Nanobody mutants against the FAD assembly factor SdhE of Aliarcobacter cryaerophilus

The target is SdhE, a small, mostly helical bacterial protein that helps attach FAD to succinate dehydrogenase; the chain used here may be one domain of it. The binder is a nanobody of 125 residues. Every structure and every outcome below is computed, not measured at the bench, so statements about binding are predictions.

Target sequence: MIVLLKKKYDDLTYSERLFVNDIFENATKEDLEVLKNIYFIDMEDIKEIFLTSPYSDDKIFLEILKDYKCK

Starting nanobody: EVQLVESGGGLVQPGGSLRLSCAASGFLLSVYPMAWFRQAPGKEREGVSGIIAILGRIYYADSVKGRFTISSDNAKNTVYLQMNSLRPEDTAVYYCARSTDPYLDILAPENMDYWGKGTLVTVSS

Predicted starting complex, target first:
Amino acid sequence: MIVLLKKKYDDLTYSERLFVNDIFENATKEDLEVLKNIYFIDMEDIKEIFLTSPYSDDKIFLEILKDYKCK
Amino acid sequence: EVQLVESGGGLVQPGGSLRLSCAASGFLLSVYPMAWFRQAPGKEREGVSGIIAILGRIYYADSVKGRFTISSDNAKNTVYLQMNSLRPEDTAVYYCARSTDPYLDILAPENMDYWGKGTLVTVSS
């Protein structure tokens, strides 16, 4: 179960890593809105994991994150 | 666009097994409540099993507990229904469905916003 992450990418469990990889590769804006508004996932936590991940050079996902206020 | 495509239905003898697949596209399957429903001729569509992968929650109708197992493969964006110890009363068209609200009854068909086309399962000697 993934509820709220205050971790860097390398700190994730195997199942958590699979989940965030799927987000970085495939999530739509609707998916992210559901994560934020229905499941109350802090988008700052997602951003921190992304920036410390092998996906950190992917400009597409960074562009999607601009709609969320992150530190 | 959201799409749900079921496969794996067929004819099987009582006591046999079948595995259904539901391939999702247009959304991350793990984020949304996903469920299998079934509808036999002349009957109402009924909830069979549900999964909310992000919450780690799994649900079964009483009539299938211990015989059916729901699972997901997030990398393939696919939900599975493993059906064991099949009985003639399991004969139905099986549908995959999505909801957007994990707080609603996942086995209630009125709570689903997208449906697959269905796959026929026939359990007969």
């Amino acid at each position: 179960m993934i509820v709220l992450l205050k971790k860097k990418y390398d700190d994730l469990t195997y199942s958590e890593r699979l989940f965030v990889n799927d987000i970085f590769e495939n999530a739509t804006k609707e998916d992210l809105e559901v994560l934020k508004n229905i499941y109350f996932i802090d988008m700052e936590d997602i951003k921190e994991i992304f920036l410390t991940s092998p996906y950190s050079d992917d400009k597409i996902f960074l562009e999607i994150l601009k709609d969320y206020k992150c530190k | 666009e959201v799409q749900l495509v079921e496969s794996g239905g067929g004819l099987v003898q009582p006591g046999g097994s079948l595995r259904l697949s539901c391939a999702a596209s247009g959304f991350l399957l793990s984020v949304y409540p996903m469920a299998w429903f079934r509808q036999a001729p002349g009957k109402e569509r009924e909830g069979v099993s549900g999964i909310i992968a992000i919450l780690g929650r799994i649900y079964y109708a009483d009539s299938v507990k211990g015989r059916f197992t729901i699972s997901s493969d997030n990398a393939k964006n696919t939900v599975y229904l493993q059906m064991n110890s099949l009985r003639p009363e399991d004969t139905a068209v099986y549908y995959c469905a999505r909801s957007t609200d994990p707080y609603l009854d996942i086995l209630a068909p009125e709570n689903m916003d997208y449906w697959g086309k269905g796959t026929l399962v026939t359990v007969s000697s």

The starting design sits across target helix residues from Phe19 to Tyr39, with the loop residues Met1, Ile2, Ala27, Thr28 and Ile41 at the edges. From CDR1, Leu28 packs on target Asp22, Ile23, Asn26, Ala27 and Asp31, and its backbone hydrogen-bonds to Asp31. Val31 packs on target Val34 and Leu35, with a backbone hydrogen bond to Tyr39, while Tyr32 packs on target Asp31 and Val34 and hydrogen-bonds to Asp31. In CDR2, Ile54 packs on target Phe19 and Tyr39, and Leu55 on Tyr39. In CDR3, Arg98 forms a salt bridge with target Glu30, and Pro102 packs on Ile38 and Tyr39. This is the first working design, and each mutant is compared with the working design of its moment.

The first mutant carries two substitutions, F27L in CDR1 and L55F in CDR2. Phe27 only grazes target Asp31, whereas Leu55 packs on target Tyr39. The double mutant is expected to be a much weaker binder, and the working design stays as it is. The model finds no reliable placement for either new side chain, so the contacts cannot say which substitution does the damage.

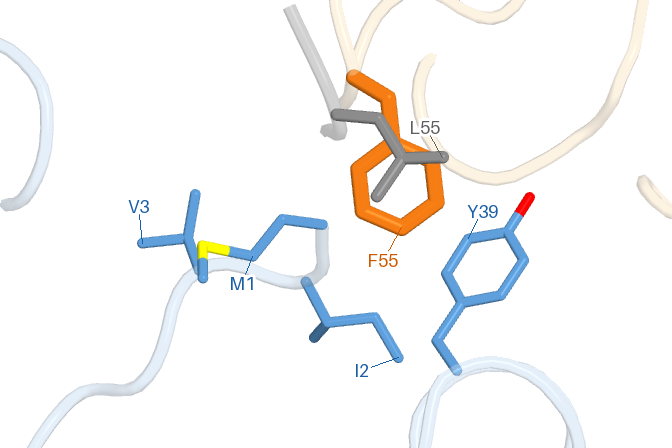
Close-up of L55F near target Met1, Ile2, Val3 and Tyr39, with the old side chain in gray, the new one in orange and the target's residues in blue. Here and below, any dashes link polar atoms that lie close in one sampled model; some don't hold up in repeat predictions, and the text doesn't count them.

The next mutant pairs L55F with R98T in CDR3. Leu55 again starts on target Tyr39, and Arg98 starts in its salt bridge with target Glu30. Predicted affinity decreases sharply, and neither substitution is kept. The mutant's pose is too uncertain to read contacts from. Threonine has no charge to offer Glu30, which probably contributes, but the pairing leaves the shares of blame open.

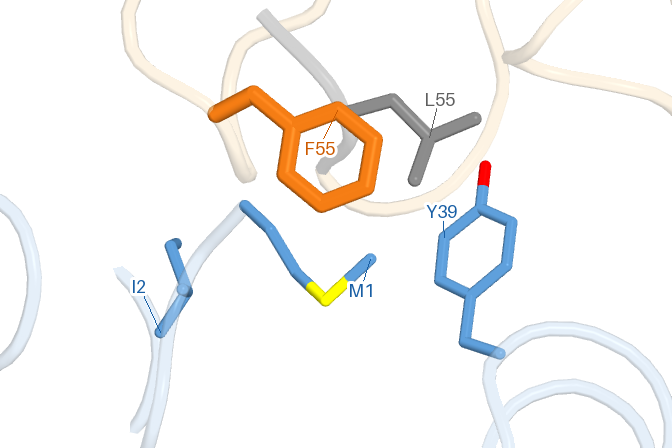
Close-up of L55F, with target Met1, Ile2 and Tyr39 drawn.

L28N then changes a single CDR1 residue, the leucine that packs on target Asp22, Ile23, Asn26, Ala27 and Asp31. This mutant comes out far behind in the prediction, so Leu28 remains. No dependable pose emerges for Asn28. A likely reason is that a polar amide replaces a greasy side chain where target Ile23 and Ala27 offer non-polar surface.

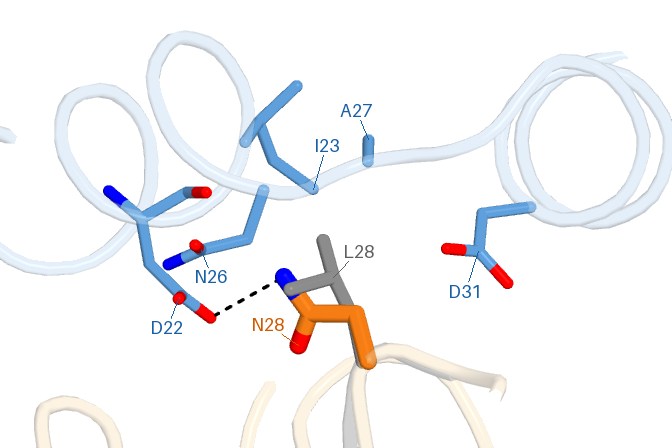
Close-up of L28N, with target Asp22, Ile23, Asn26, Ala27 and Asp31 drawn.

V31I in CDR1 and Y103R in CDR3 are made together. Val31 packs on target Val34 and Leu35 and hydrogen-bonds through its backbone to Tyr39; Tyr103 only brushes target Ile38 and Phe40. The mutant is expected to be a stronger binder, and both substitutions are carried forward. Ile31 keeps the old contacts and adds packing on target Phe19 and Asp31, while Arg103 finds no steady partner. The binder's Asp113 now also lies near target Glu30, two like charges that should repel. The extra non-polar bulk of isoleucine probably helps, although the pair was never split.

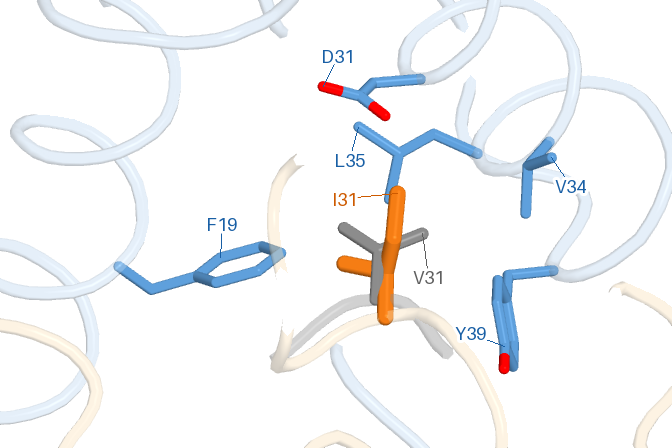
Close-up of V31I, with target Phe19, Asp31, Val34, Leu35 and Tyr39 drawn.

I52Y alters a CDR2 residue that just touches target Tyr39. Measured against the new working design, the mutant falls far behind in the prediction, and Ile52 stays. The model cannot place Tyr52 with confidence. The larger, ring-bearing side chain may simply not fit here, but that is a guess from size, not something the contacts show.

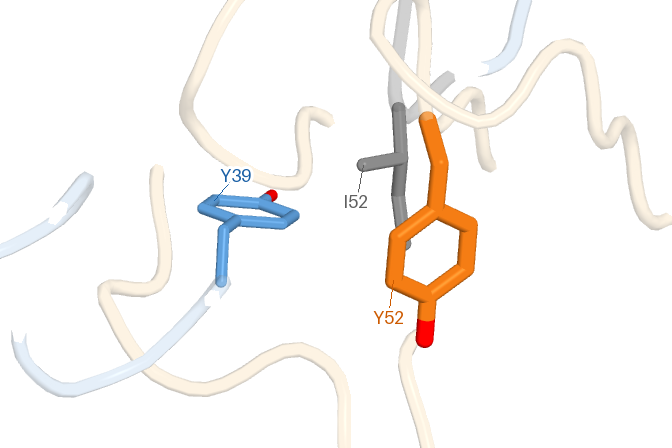
Close-up of I52Y beside target Tyr39.

L28F returns to the CDR1 leucine and its patch of target Asp22, Ile23, Asn26, Ala27 and Asp31, this time with a non-polar but bulkier replacement. Predicted affinity drops by a large margin, and the substitution is dropped. Once more the pose is unreliable. Since phenylalanine is greasy too, its size is the likelier problem.

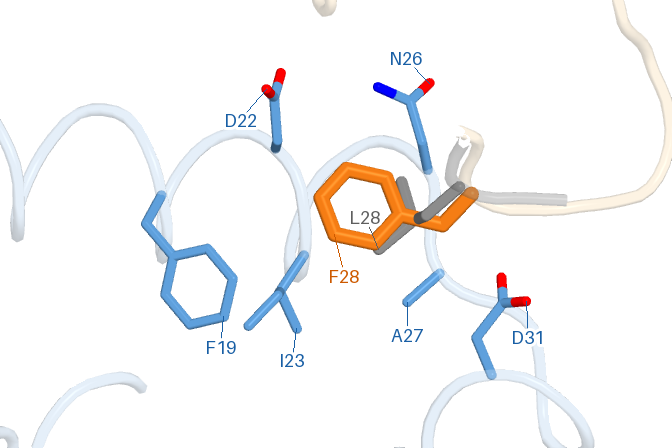
Close-up of L28F, with target Phe19, Asp22, Ile23, Asn26, Ala27 and Asp31 drawn.

F27L is now tried alone, at the CDR1 position that makes only slight contact with target Asp31. It is expected to be a weaker binder, plainly but not drastically, and Phe27 is retained. Leu27 makes the same slight contact as before, so the interface does not explain the loss. One possibility is that the aromatic ring helps hold CDR1 in shape from within the nanobody.

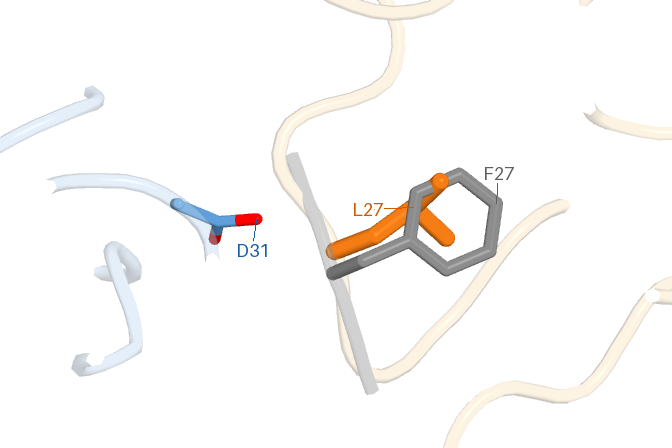
Close-up of F27L beside target Asp31.

I52L exchanges one branched aliphatic side chain for another at the CDR2 position grazing target Tyr39. The prediction barely separates this mutant from the working design, which continues unchanged with Ile52. Leu52 touches Tyr39 just as lightly. The two side chains match in size and greasiness, which fits the even result.

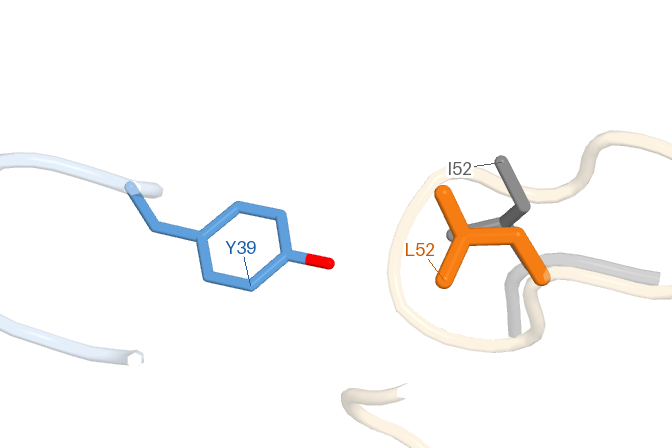
Close-up of I52L beside target Tyr39.

S30A and I31T come together in CDR1. Ser30 lightly touches target Phe19; Ile31 packs on target Phe19, Asp31, Val34 and Leu35 and hydrogen-bonds through its backbone to Tyr39. The double mutant is predicted to bind much more weakly, and neither substitution is adopted. Its contacts cannot be read with any confidence. Threonine is smaller and more polar than isoleucine, a poor match for target Val34 and Leu35, so I31T is the natural suspect, though not a proven one.

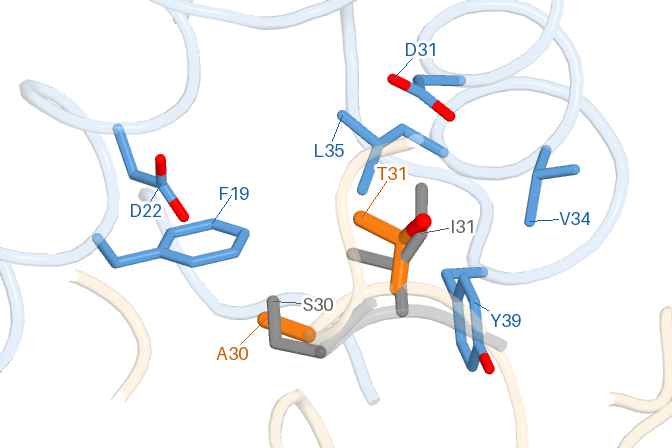
Close-up of S30A and I31T, with target Phe19, Asp22, Asp31, Val34, Leu35 and Tyr39 drawn.

F27R puts a positive charge at the CDR1 position that barely meets target Asp31. The mutant comes out behind in the prediction, and Phe27 stays. Arg27 does gain a salt bridge with target Asp22 and packs on Asn26. Elsewhere, however, Leu28 loses its backbone hydrogen bond to target Asp31, Tyr32 its packing on Asp31, and Arg98 its salt bridge with Glu30. The new charge pair apparently does not repay those losses.

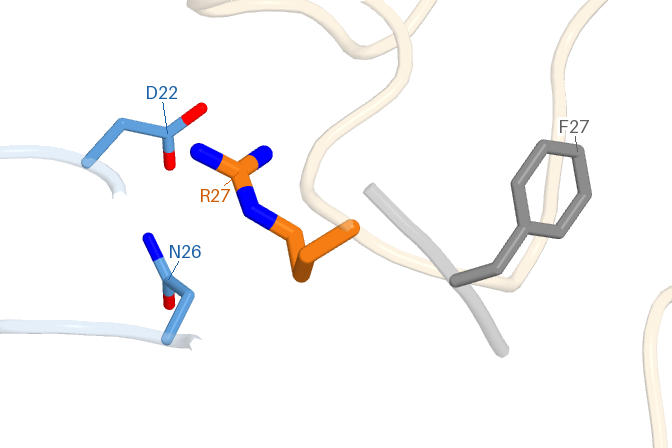
Close-up of F27R near target Asp22 and Asn26, with the old binder laid onto the new pose.

L28P and R98G are combined next. Leu28 covers target Asp22, Ile23, Asn26, Ala27 and Asp31, and Arg98 holds the salt bridge with target Glu30. Predicted affinity falls steeply, and both original residues remain. No trustworthy pose is available. The pair removes a leucine side chain and a positive charge at once, so the loss is unsurprising but cannot be divided between them.

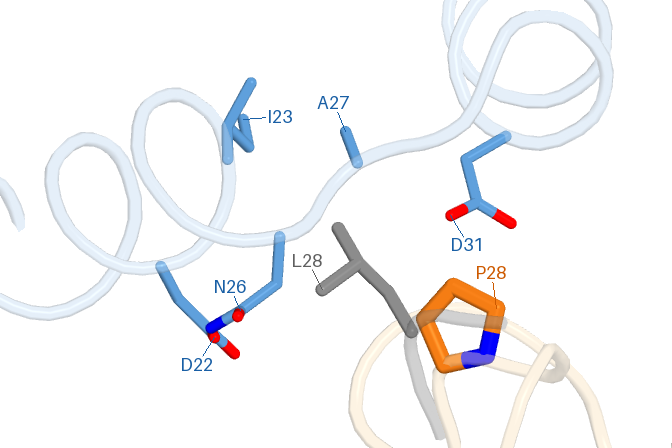
Close-up of L28P, the variant laid onto the earlier design's pose, with target Asp22, Ile23, Asn26, Ala27 and Asp31 drawn.

L28R and Y32N both fall in CDR1. The first replaces the leucine on target Asp22, Ile23, Asn26, Ala27 and Asp31; the second replaces a tyrosine that packs on target Asp31 and Val34 and hydrogen-bonds to Asp31. This mutant is expected to be a far weaker binder, and the working design is untouched. Here the contacts are readable. Arg28 forms a salt bridge with target Asp22 and still packs on Asn26, Ala27 and Asp31, but not Ile23. Asn32 keeps the hydrogen bond to Asp31 and loses the packing. Ser30 gains packing on target Phe19 and a hydrogen bond to Asp22, Ile31 gains packing on Ile23, and Asp113 no longer crowds Glu30. Lost non-polar and aromatic packing may outweigh these gains.

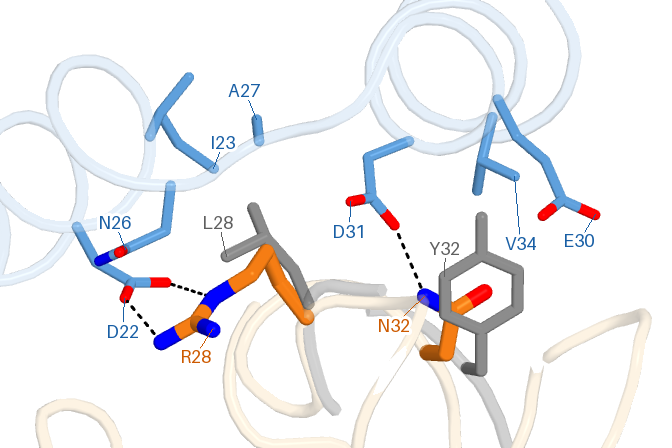
Close-up of L28R and Y32N, with target Asp22, Ile23, Asn26, Ala27, Glu30, Asp31 and Val34 drawn.

F27P places a rigid residue at the CDR1 position next to Leu28, where phenylalanine only skims target Asp31. The mutant lands far behind in the prediction, and Phe27 is kept. Pro27 packs on target Asn26, and Arg103 picks up packing on Ile38. Meanwhile the backbone hydrogen bond of Leu28 moves from target Asp31 to Asp22, and Ile31 loses its packing on Asp31 and Val34. Proline probably disturbs the loop that positions these neighbors.

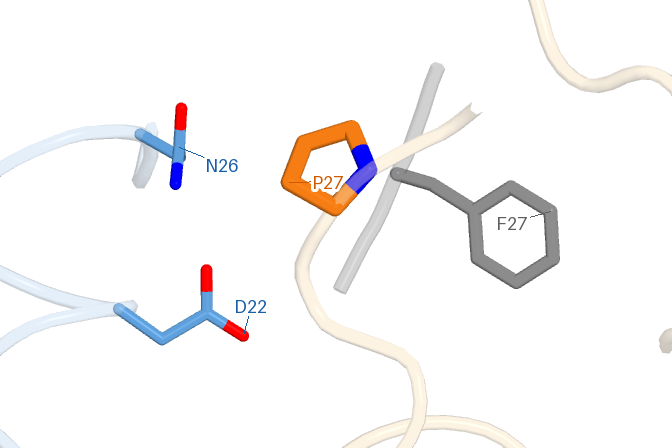
Close-up of F27P near target Asp22 and Asn26, with the old binder laid onto the new pose.

L28F and Y32F are then joined. Leu28 has its usual broad contact around target Ile23, and Tyr32 both packs on target Asp31 and Val34 and hydrogen-bonds to Asp31. The result is a large predicted loss of affinity, and neither change is carried forward. The pose is again unsettled. L28F is already very costly alone, so this mutant says little about losing the hydroxyl of Tyr32.

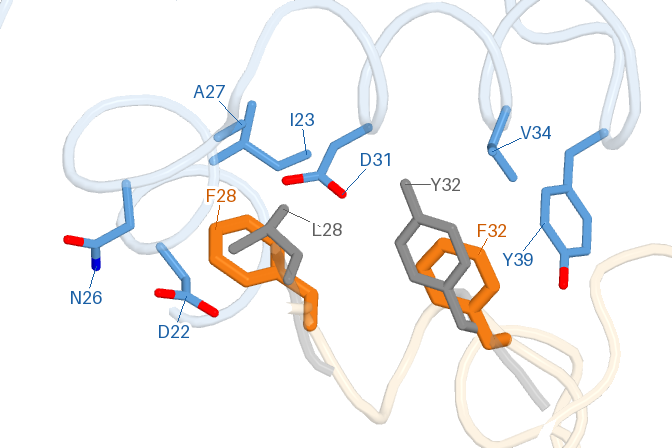
Close-up of L28F and Y32F, with target Asp22, Ile23, Asn26, Ala27, Asp31, Val34 and Tyr39 drawn.

L28G and L55F pair CDR1 with CDR2. Leu28 packs on target Asp22, Ile23, Asn26, Ala27 and Asp31, and Leu55 on target Tyr39. The mutant is predicted to be much the weaker binder, and both leucines stay. The model offers no firm placement. Glycine has no side chain with which to cover Ile23 and Ala27, a probable part of the loss, while the share due to Phe55 remains unknown.

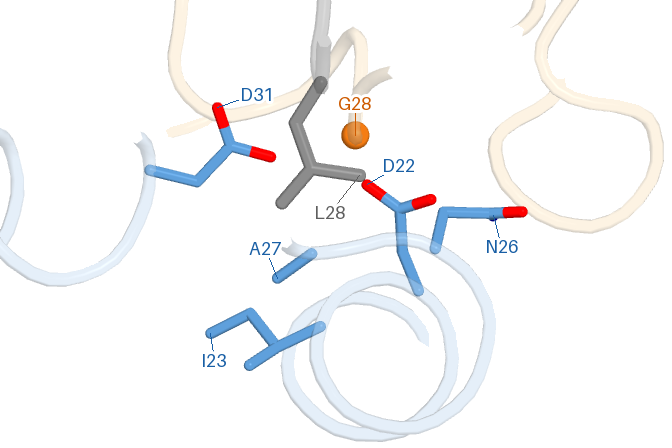
Close-up of L28G, with target Asp22, Ile23, Asn26, Ala27 and Asp31 drawn.

S30I swaps a small polar CDR1 residue, lightly touching target Phe19, for a larger greasy one. Predicted affinity is essentially unchanged, and Ser30 stays in the working design. Ile30 does pack on target Phe19, and the side chain of Tyr32 gains a hydrogen bond to the backbone of Asp31. Why these additions bring no predicted benefit is not clear from the contacts.

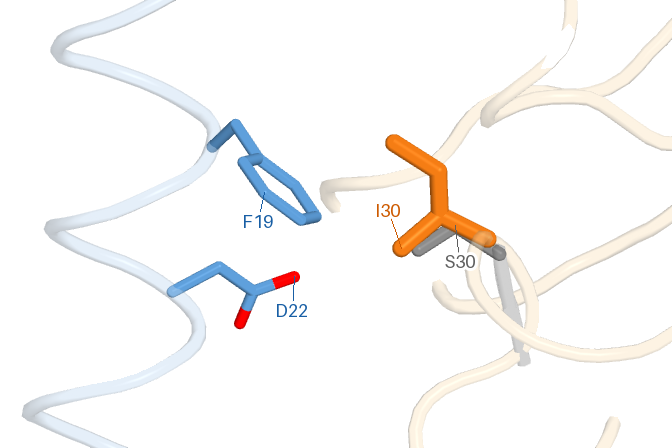
Close-up of S30I, with target Phe19 and Asp22 drawn.

Y32N is now examined alone, replacing the CDR1 tyrosine that packs on target Asp31 and Val34 and hydrogen-bonds to Asp31. The mutant trails the working design by a wide margin in the prediction, so Tyr32 is retained. Asn32 has no dependable pose. Asparagine can still hydrogen-bond but lacks an aromatic ring, which suggests that the ring's packing matters.

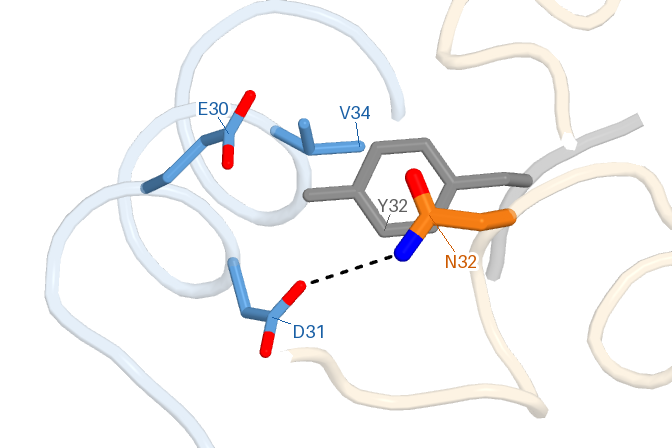
Close-up of Y32N, with target Glu30, Asp31 and Val34 drawn.

F27M in CDR1 accompanies I54T in CDR2. Phe27 grazes target Asp31, while Ile54, in the current working design, packs on target Ile2, Phe19 and Tyr39. The pair is expected to bind more weakly, and neither substitution is kept. Met27 touches Asp31 as lightly as before. Thr54 holds on to Phe19 only, and Pro102 loses its packing on target Tyr39. The smaller, more polar threonine plausibly gives up useful cover, but F27M may share the blame.

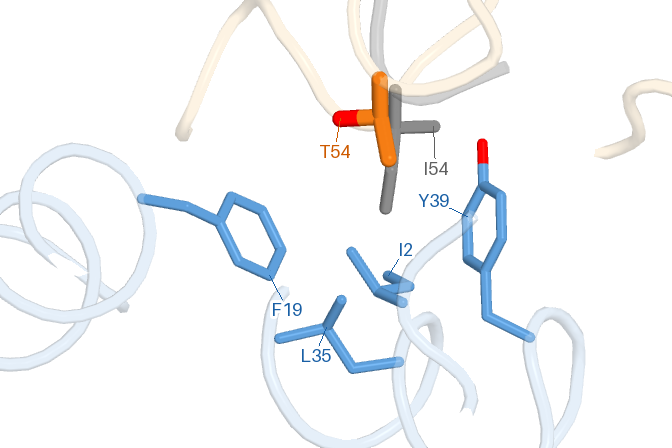
Close-up of I54T, with target Ile2, Phe19, Leu35 and Tyr39 drawn.

I54Y takes the same CDR2 isoleucine, packed on target Ile2, Phe19 and Tyr39, and replaces it with a large aromatic residue bearing a hydroxyl. This mutant comes out ahead in the prediction, and Tyr54 enters the working design. It packs on target Met1, Phe19 and Tyr39, its side chain hydrogen-bonds to the backbone of Ile2, and its own backbone hydrogen-bonds to that of Met1. Tyrosine likely suits this spot because it combines broad packing with a polar group.

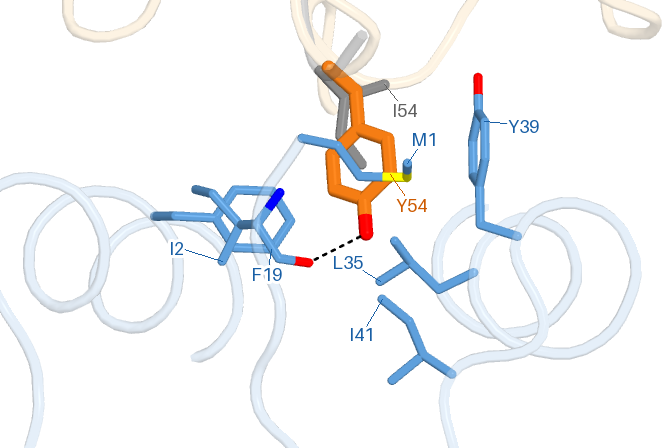
Close-up of I54Y, with target Met1, Ile2, Phe19, Leu35, Tyr39 and Ile41 drawn.

The best design overall is therefore the starting nanobody with V31I, Y103R and I54Y. It is predicted to bind far better than the start, and its modelled interface carries moderate confidence.

Final nanobody: EVQLVESGGGLVQPGGSLRLSCAASGFLLSIYPMAWFRQAPGKEREGVSGIIAYLGRIYYADSVKGRFTISSDNAKNTVYLQMNSLRPEDTAVYYCARSTDPRLDILAPENMDYWGKGTLVTVSS

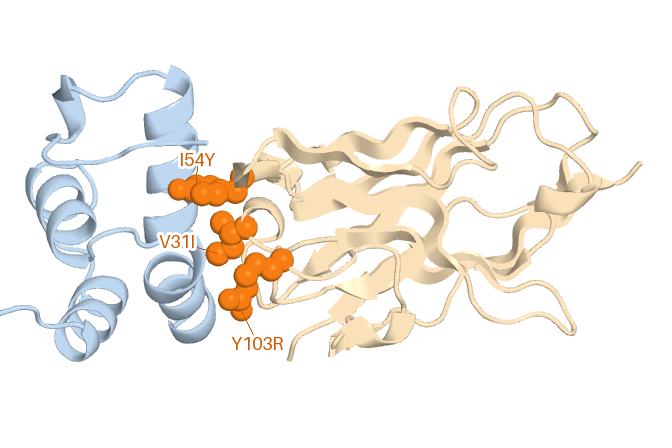
The whole final complex, with the target in pale blue, the binder in pale orange and the side chains that differ from the start as orange spheres.

What this target wants from a binder, as far as the predictions go, is a snug, mostly non-polar CDR1 set against its helices, with an aromatic CDR2 residue reaching its first residues. Position 28 favors leucine: asparagine and phenylalanine each fail badly alone, and proline, glycine and arginine fail in pairs, even though arginine reaches target Asp22. Position 32 favors tyrosine, whose ring covers target Asp31 and Val34; asparagine is very costly alone, and phenylalanine was seen only beside L28F. Position 31 appears to prefer isoleucine against target Phe19, Val34 and Leu35, though both tests there came with a second change. Position 27 should stay phenylalanine. It hardly touches the target, yet leucine, arginine and proline all cost predicted affinity, as did methionine alongside I54T.

In CDR2, position 54 rewards a large aromatic side chain that can also hydrogen-bond near target Met1 and Ile2, while position 52 accepts isoleucine or leucine but not tyrosine. Leu55 is best left on target Tyr39, with the caveat that L55F never appeared alone. In CDR3, a positive charge at position 98 suits target Glu30, though its removal was tested only in pairs, and no separate benefit can be claimed for Arg103. Asp113 still sits near Glu30 in the final design, an apparent mismatch of charge that no substitution has addressed. The predictions favor avoiding polar, oversized or loop-disturbing replacements at the center of CDR1, and they warn that a new salt bridge there does not make up for lost packing.